The target is the bacterial exodeoxyribonuclease VII small subunit.

Target sequence: MSAKKNTEPGYREATEEIDAILNRIEDSREIDVDALADDVERAAELLQICGDRLKKAELRVQEVAERLVSEDEANDPDAESENP

Starting minibinder sequence: SLQDKMLRIFKAALNKVKDDPKLLLKLAEGIAEFMQEMAKPEHPDNYLYVNVEYDEDEGKFYLEYEGDLSNMSKDNRKFIKEQLELLKEYLLN

A model of the two together, with the target as the first chain:
Amino acid sequence: MSAKKNTEPGYREATEEIDAILNRIEDSREIDVDALADDVERAAELLQICGDRLKKAELRVQEVAERLVSEDEANDPDAESENP
Amino acid sequence: SLQDKMLRIFKAALNKVKDDPKLLLKLAEGIAEFMQEMAKPEHPDNYLYVNVEYDEDEGKFYLEYEGDLSNMSKDNRKFIKEQLELLKEYLLN
């Protein structure tokens, strides 16, 4: 059966691709400006993807905490509901 | 870490183009844009401005930066400072 799925392992794949980009830049003898720019942009994009994933995990924890607080307040039904 | 790998990529790229001011300018502008993009998402009070210019008559680069990163994580602030040090090293000697 398939052993991997669900969470995309962007961190490991990003690390491997960034390493490949670094090796390509270091090994190249000729400067192709477009290729160099593409490589640097790709590496920066991969880093942002990894950072964005950590931020999403933090927001999910905040949402769970907020739900727990709201459930406590719902146990105390608003006898005096007010308009928004 | 991924930030350390990115710094190595920036340095390797800077070394490749350091003898061509037009290419060095273009790469430095890309690094500056990357730094500014890192600062934006965290908090409305964060900002970072980084600008690189090249004066062809003098053969000199100018690096300007300004910002407030007090609401940014310690690791990200350090990463930005390290990128600025790379730019200073290759642009300002």
């Amino acid at each position: 059966m398939s052993a991997k799925k669900n969470t995309e392992p962007g961190y490991r794949e990003a690390t491997e691709e960034i390493d490949a980009i670094l090796n390509r830049i270091e090994d190249s003898r000729e400067i192709d400006v477009d290729a160099l720019a593409d490589d640097v942009e790709r590496a920066a994009e991969l880093l942002q993807i990894c950072g964005d994933r950590l931020k999403k995990a933090e927001l999910r924890v905040q949402e769970v905490a907020e739900r727990l607080v709201s459930e406590d307040e719902a146990n105390d039904p608003d006898a005096e509901s007010e308009n928004p | 870490s991924l930030q350390d790998k990115m710094l190595r990529i920036f340095k390797a790229a800077l070394n490749k183009v350091k003898d061509d001011p037009k290419l060095l300018l273009k790469l430095a502008e890309g690094i500056a844009e990357f730094m500014q993009e890192m600062a934006k998402p965290e908090h409305p009070d964060n900002y970072l401005y980084v600008n690189v210019e090249y004066d062809e008559d003098e053969g000199k680069f100018y690096l300007e930066y300004e910002g407030d990163l007090s609401n940014m994580s310690k690791d990200n602030r350090k990463f930005i400072k390290e990128q600025l040090e790379l730019l200073k090293e290759y642009l300002l000697n």

All structures and effects on binding here are computed, not measured, with each outcome reflecting how a structure prediction model judges the interface.

## Variant 1: p.Leu2Ile

The change p.Leu2Ile, in binder helix 1, leaves predicted binding about the same as in the starting design, which is the initial baseline. Leucine lies against target Tyr11, Thr15, Leu47 and Cys50, and isoleucine trades Thr15 for Ile18 while keeping the rest. This largely nonpolar patch seems to accept either isomer. The baseline keeps leucine.

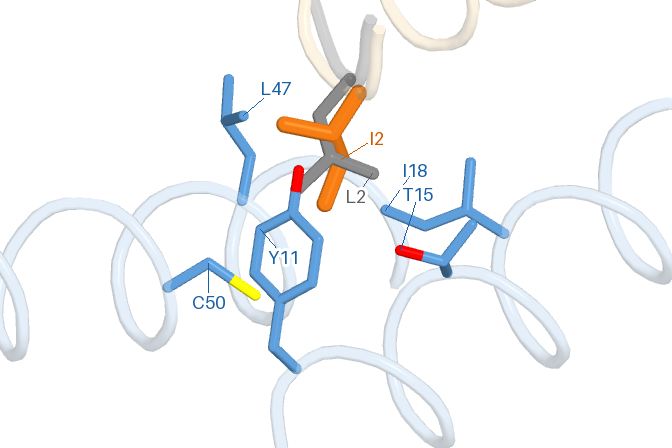
The p.Leu2Ile site, with the old side chain in gray, the new one in orange, and target Tyr11, Thr15, Ile18, Leu47 and Cys50 in blue. Only one of the repeated predictions is pictured each time, with dashes for its possible hydrogen bonds; a bond that most other predictions lack is treated as absent in the text.

## Variant 2: p.Leu23Met

With p.Leu23Met, in helix 2, the binder is predicted to bind about as well as the baseline. Both side chains touch target Val33, so flexible methionine appears to do the same job as the similarly sized leucine. The change is not kept.

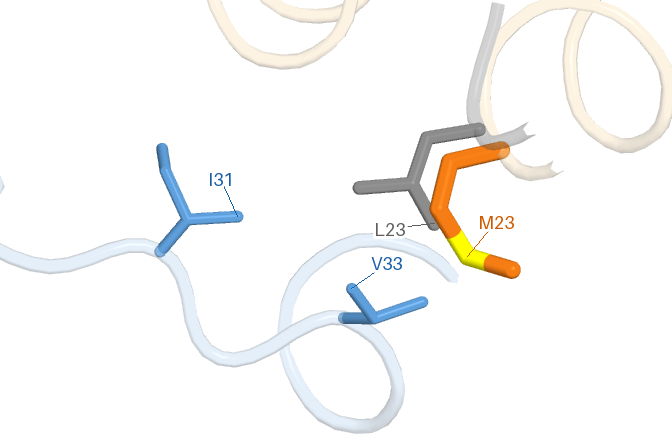
The p.Leu23Met site with target Ile31 and Val33.

## Variant 3: p.Lys16Ile

In helix 1, p.Lys16Ile is predicted to impair binding. Binder Lys16 hydrogen-bonds to the backbone of target Ile25 and Ser28, where a helix gives way to a loop, and rests against Ile25, Glu26 and Ile31. An isoleucine side chain cannot donate those bonds, a plausible cause, although the variant has no reliable pose to inspect. Lysine stays.

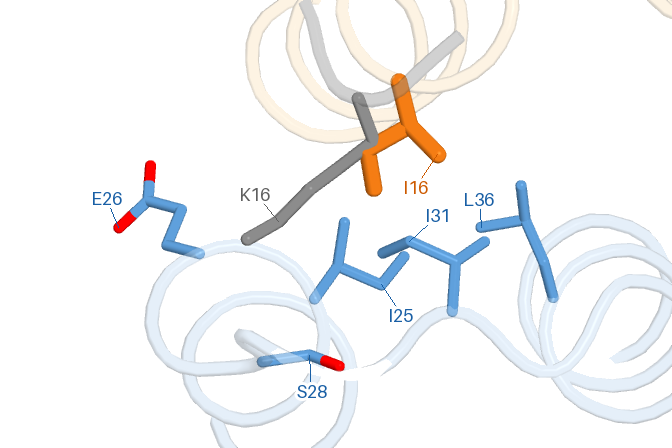
The p.Lys16Ile site with target Ile25, Glu26, Ser28, Ile31 and Leu36.

## Variant 4: p.Asp19Asn

Predicted binding is essentially unchanged by p.Asp19Asn. Neither residue makes lasting contact with the target from this binder loop, which may be why removing the negative charge matters little. The baseline stands.

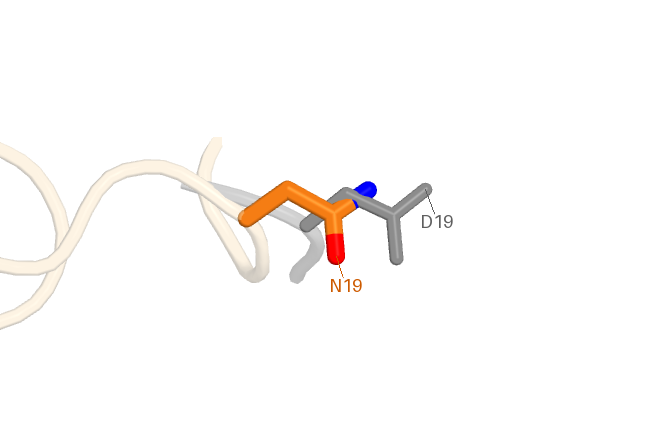
The p.Asp19Asn site, with no target residue near enough to draw.

## Variant 5: p.Arg8Ile

The variant carrying p.Arg8Ile, in helix 1, is predicted to bind worse and is set aside. Binder Arg8 leans on target Leu22, a contact that a hydrophobic residue might seem able to take over. The model cannot place the variant with confidence, so the loss of arginine's reach or charge is only a possible explanation.

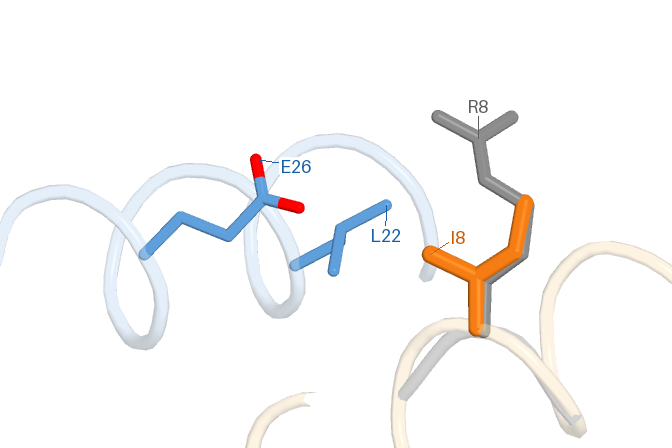
The p.Arg8Ile site with target Leu22 and Glu26.

## Variant 6: p.Lys16Glu

Predicted binding is weaker with p.Lys16Glu, and the baseline keeps lysine. No dependable bound arrangement emerges. Like isoleucine, a charged glutamate side chain cannot donate hydrogen bonds to the backbone of target Ile25 and Ser28, which suggests a shared cause. It may also repel target Glu26.

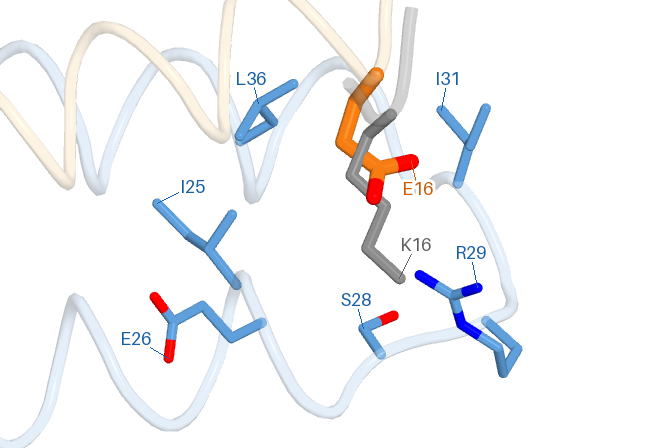
The p.Lys16Glu site with target Ile25, Glu26, Ser28, Arg29, Ile31 and Leu36.

## Variant 7: p.Leu2Phe

The change p.Leu2Phe is predicted to impair binding and is dropped. Its pose is too uncertain to assign contacts. Since leucine and isoleucine both fit against target Tyr11, Leu47 and Cys50, the larger, rigid ring may be a poor match for the space.

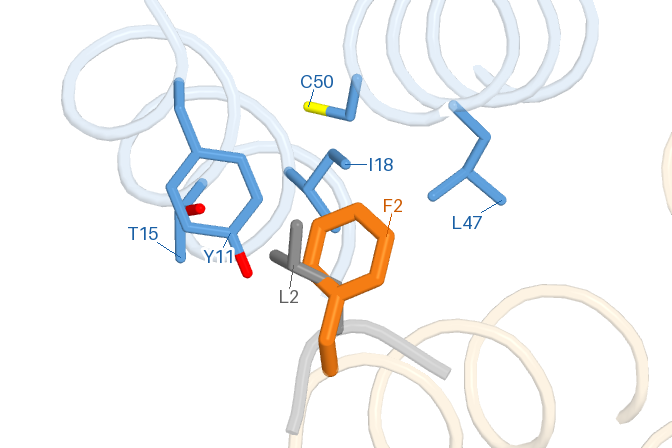
The p.Leu2Phe site with target Tyr11, Thr15, Ile18, Leu47 and Cys50.

## Variant 8: p.Met6Val

In helix 1, p.Met6Val makes little difference to predicted binding. Methionine spans target Ala43, Ala44 and Leu47, whereas valine meets Ile18 and Leu47. Elsewhere, binder Gln3 picks up target Leu47 and binder Phe10 picks up target Ala44, while binder Lys5 loses target Thr15. These gains and losses may cancel out. Methionine remains in the baseline.

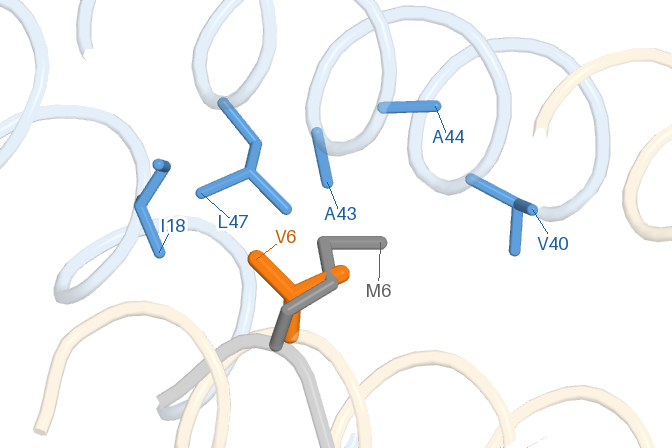
The p.Met6Val site with target Ile18, Val40, Ala43, Ala44 and Leu47.

## Variant 9: p.Leu23Ala

With p.Leu23Ala, the design is predicted to bind far better, and it becomes the baseline. Alanine still touches target Val33, as leucine does, so the differences lie elsewhere. Along helix 2, binder Lys26 gains a salt bridge to target Asp34, and binder Lys26 and Leu27 both come against target Ala37. In helix 1, binder Lys5 loses target Thr15 and Ile18, and binder Ile9 loses target Ile21.

A small side chain may let helix 2 settle closer to the target, bringing its neighbors into play. That reading also fits the neutral result for methionine, which retains leucine's bulk.

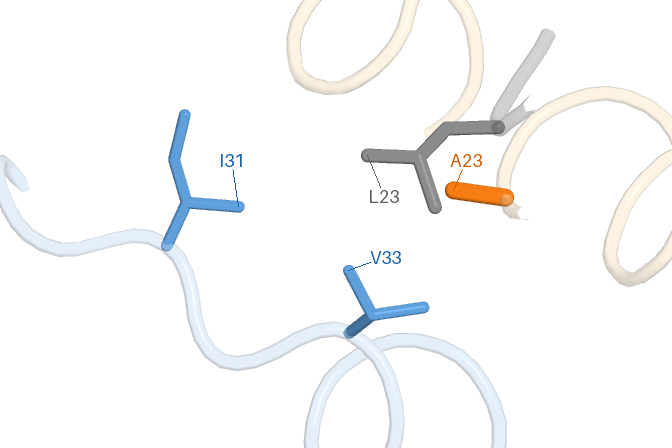
The p.Leu23Ala site with target Ile31 and Val33.

## Variant 10: p.Leu2Gly

Against the new baseline, p.Leu2Gly makes predicted binding much weaker. Leucine covers the patch around target Thr15, Leu47 and Cys50, while glycine only grazes Leu47. Lost nonpolar packing is a likely cause, and glycine may also loosen the start of helix 1. Leucine stays.

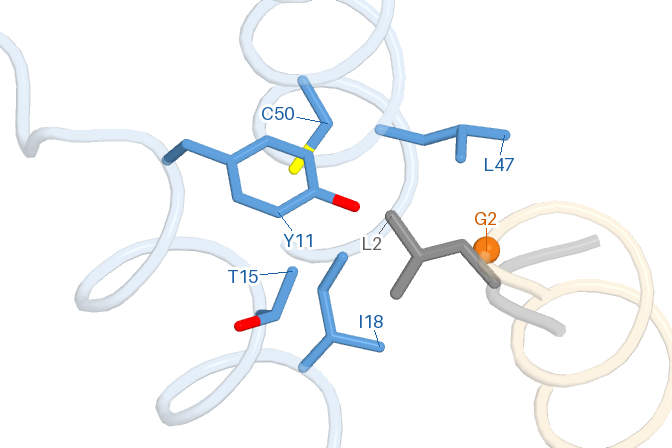
The p.Leu2Gly site with target Tyr11, Thr15, Ile18, Leu47 and Cys50.

## Variant 11: p.Arg8Tyr

The p.Arg8Tyr variant is predicted to bind far worse and is not carried forward. In the current baseline, binder Arg8 both touches target Leu22 and forms a salt bridge with Glu26. Tyrosine keeps the Leu22 contact but offers Glu26 only a hydrogen bond, and binder Lys5 stops packing against target Asp19. Together with the isoleucine result, this suggests that the position benefits from a long, positively charged side chain.

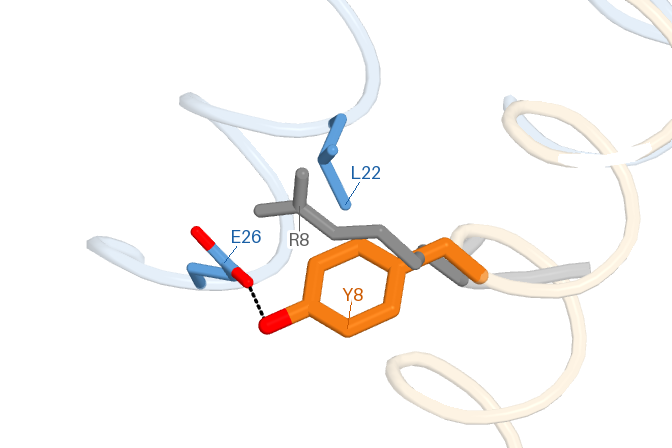
The p.Arg8Tyr site with target Leu22 and Glu26.

## Variant 12: p.His43Asp

The change p.His43Asp has no appreciable effect on predicted binding. This binder loop position has no persistent target contact with either side chain, so the added charge appears to have no partner across the interface. The baseline is unchanged.

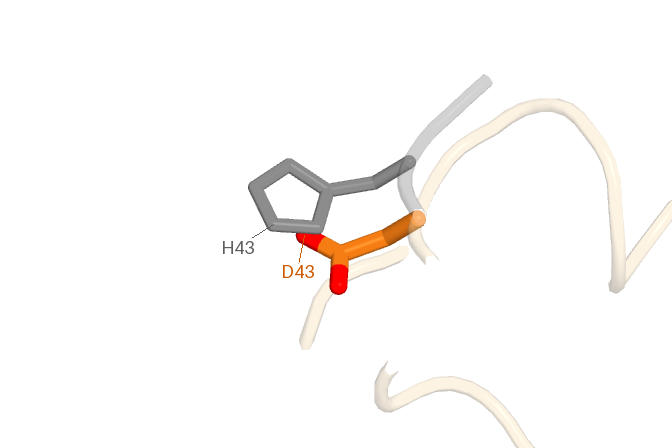
The p.His43Asp site, with no target residue close enough to show.

## Variant 13: p.Pro41Lys

In helix 2, p.Pro41Lys is predicted to improve binding. Proline only brushes target Lys55, whereas lysine forms a salt bridge with target Asp52. The new charge pair probably extends the interface at its edge, though removing proline's backbone constraint could also contribute. The baseline now carries p.Leu23Ala + p.Pro41Lys.

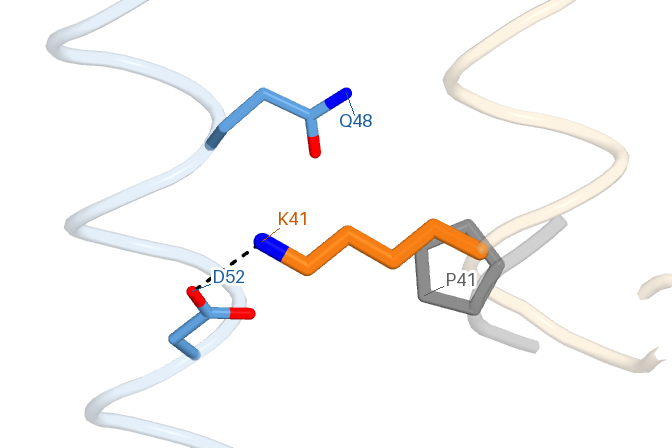
The p.Pro41Lys site with target Gln48 and Asp52.

## Variant 14: p.Ala12Ile

Predicted binding stays about level with p.Ala12Ile, in helix 1. Alanine hardly reaches target Ile25 and Glu26, while isoleucine sits against both. Binder Ile9 gains target Ile25, binder Lys16 trades packing against target Ser28 for Leu36, and binder Leu27 loses that same Leu36. The extra bulk seems to redistribute packing without a net benefit, and it is not adopted.

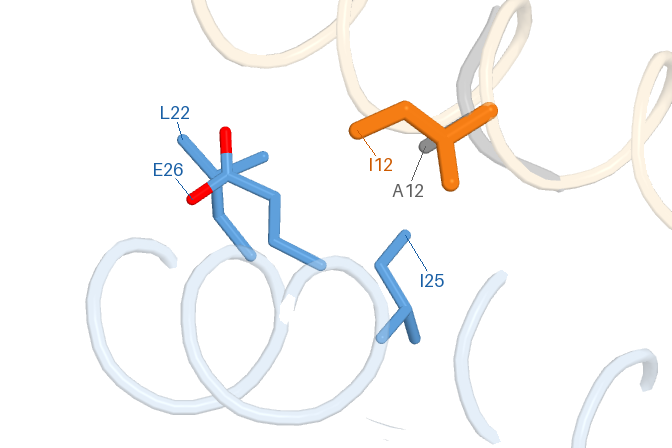
The p.Ala12Ile site with target Leu22, Ile25 and Glu26.

## Variant 15: p.Leu27Ile

With p.Leu27Ile, in helix 2, the design is predicted to bind much as the baseline does. Both isomers contact target Leu36 and Ala37, suggesting that branching matters little here. Binder Lys16 loses its packing against target Ser28 at no evident cost. Leucine is retained.

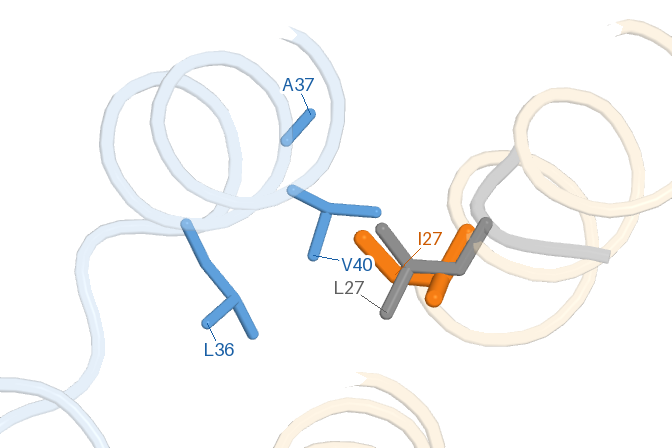
The p.Leu27Ile site with target Leu36, Ala37 and Val40.

## Variant 16: p.Lys16Ile

Applied to the current baseline, p.Lys16Ile is again predicted to impair binding. This time the contacts can be read: isoleucine lies against target Ile31 and Leu36, and the backbone hydrogen bonds to Ile25 and Ser28 are gone. Binder Lys26 also loses its salt bridge to target Asp34, and binder Leu27 shifts from target Leu36 and Ala37 to Val40. Lysine's bonds may therefore help hold this end of the binder in position. The change is discarded.

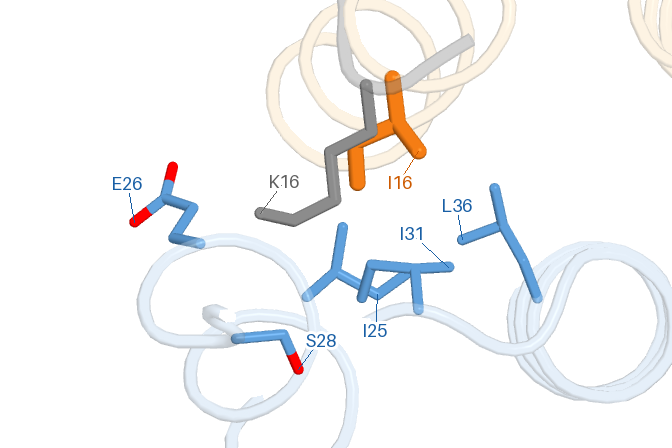
The p.Lys16Ile site with target Ile25, Glu26, Ser28, Ile31 and Leu36.

## Variant 17: p.Phe34Leu

The helix 2 change p.Phe34Leu gives weaker predicted binding. Phenylalanine stretches across target Ala44, Leu47 and Gln48, but leucine reaches only Ala44. Binder Lys16 also loses its packing against target Ser28. The broad ring probably covers surface that a smaller hydrophobic residue cannot, and the baseline keeps it.

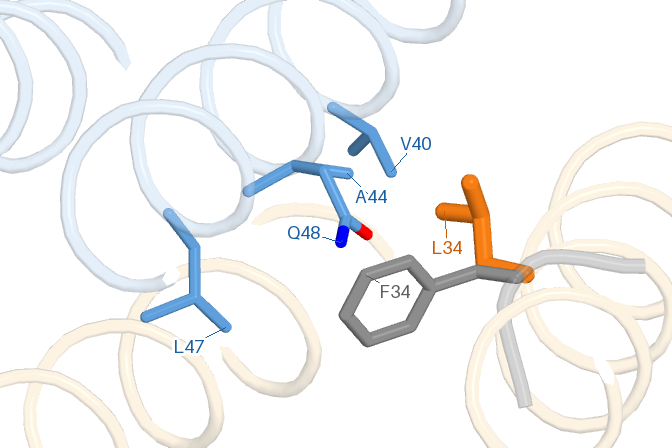
The p.Phe34Leu site with target Val40, Ala44, Leu47 and Gln48.

## Variant 18: p.Ile9Tyr

In helix 1, p.Ile9Tyr is predicted to impair binding severely. Binder Ile9 fits between target Leu22 and Ala43, bridging the target's helices. A long ring with a polar tip may not fit this nonpolar seam, but the modelled pose is too doubtful to confirm it. Isoleucine stays.

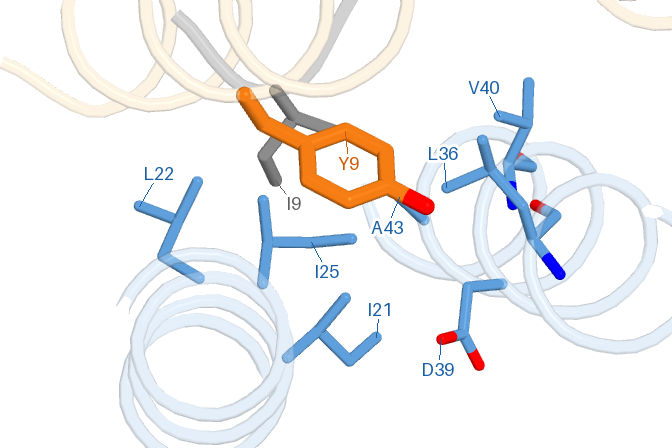
The p.Ile9Tyr site with target Ile21, Leu22, Ile25, Leu36, Asp39, Val40 and Ala43.

## Variant 19: p.Ala13Phe

The variant with p.Ala13Phe, in helix 1, is predicted to bind far worse and is dropped. Alanine's methyl group already meets target Leu36, so a phenyl ring would plausibly push the helices apart. This remains an inference, because the model finds no convincing placement for the variant.

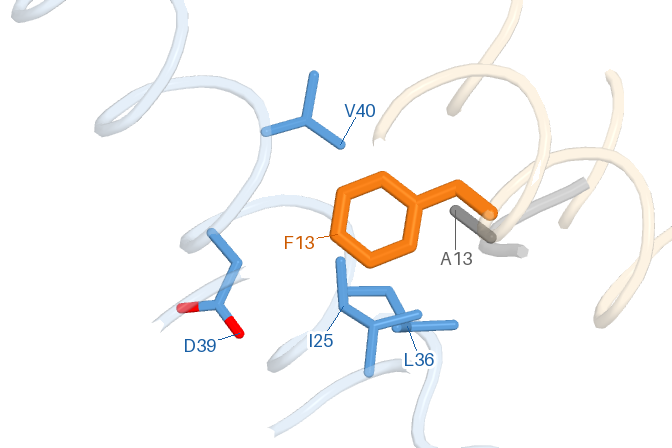
The p.Ala13Phe site with target Ile25, Leu36, Asp39 and Val40.

## The resulting design

The best design carries p.Leu23Ala + p.Pro41Lys. It is predicted to bind far better than the start, and its interface is modelled with confidence.

Final sequence: SLQDKMLRIFKAALNKVKDDPKALLKLAEGIAEFMQEMAKKEHPDNYLYVNVEYDEDEGKFYLEYEGDLSNMSKDNRKFIKEQLELLKEYLLN

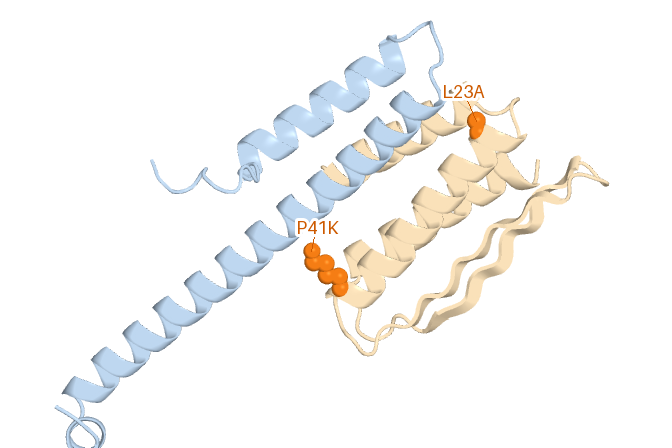
The whole final complex, with the target in pale blue, the binder in pale orange and the side chains that differ from the start as orange spheres.

## What this target wants from a binder

The predictions favor a hydrophobic face closely matched in size to the target's helices. On binder helix 1, this means leucine or isoleucine at position 2 for target Leu47 and Cys50, isoleucine at 9 between target Leu22 and Ala43, and alanine at 13 against target Leu36. On helix 2, it means alanine at 23 beside target Val33 and phenylalanine at 34 across target Ala44, Leu47 and Gln48. Binder position 6 accepts methionine or valine, and 27 accepts leucine or isoleucine. Binder Phe10 and Phe79 contact target Val40 and Leu47, respectively, but no variant tests them.

Around that face, the predictions favor long, positively charged side chains. Binder Lys5, Arg8, Lys26 and Lys41 pair with target Asp19, Glu26, Asp34 and Asp52, respectively, though only positions 8 and 41 among these are tested directly. Binder Lys16 supplies hydrogen bonds to the target backbone at Ile25 and Ser28.

The predictions disfavor aromatic bulk at binder positions 2, 9 and 13, trimming position 2 to glycine or 34 to leucine, and giving up Arg8 or Lys16. The changes tried at binder position 12 and loop positions 19 and 43 bring no predicted gain. The favored binder keeps side chains small where the helices approach closely, covers the exposed nonpolar patches, and meets the target's acidic rim with positive charge.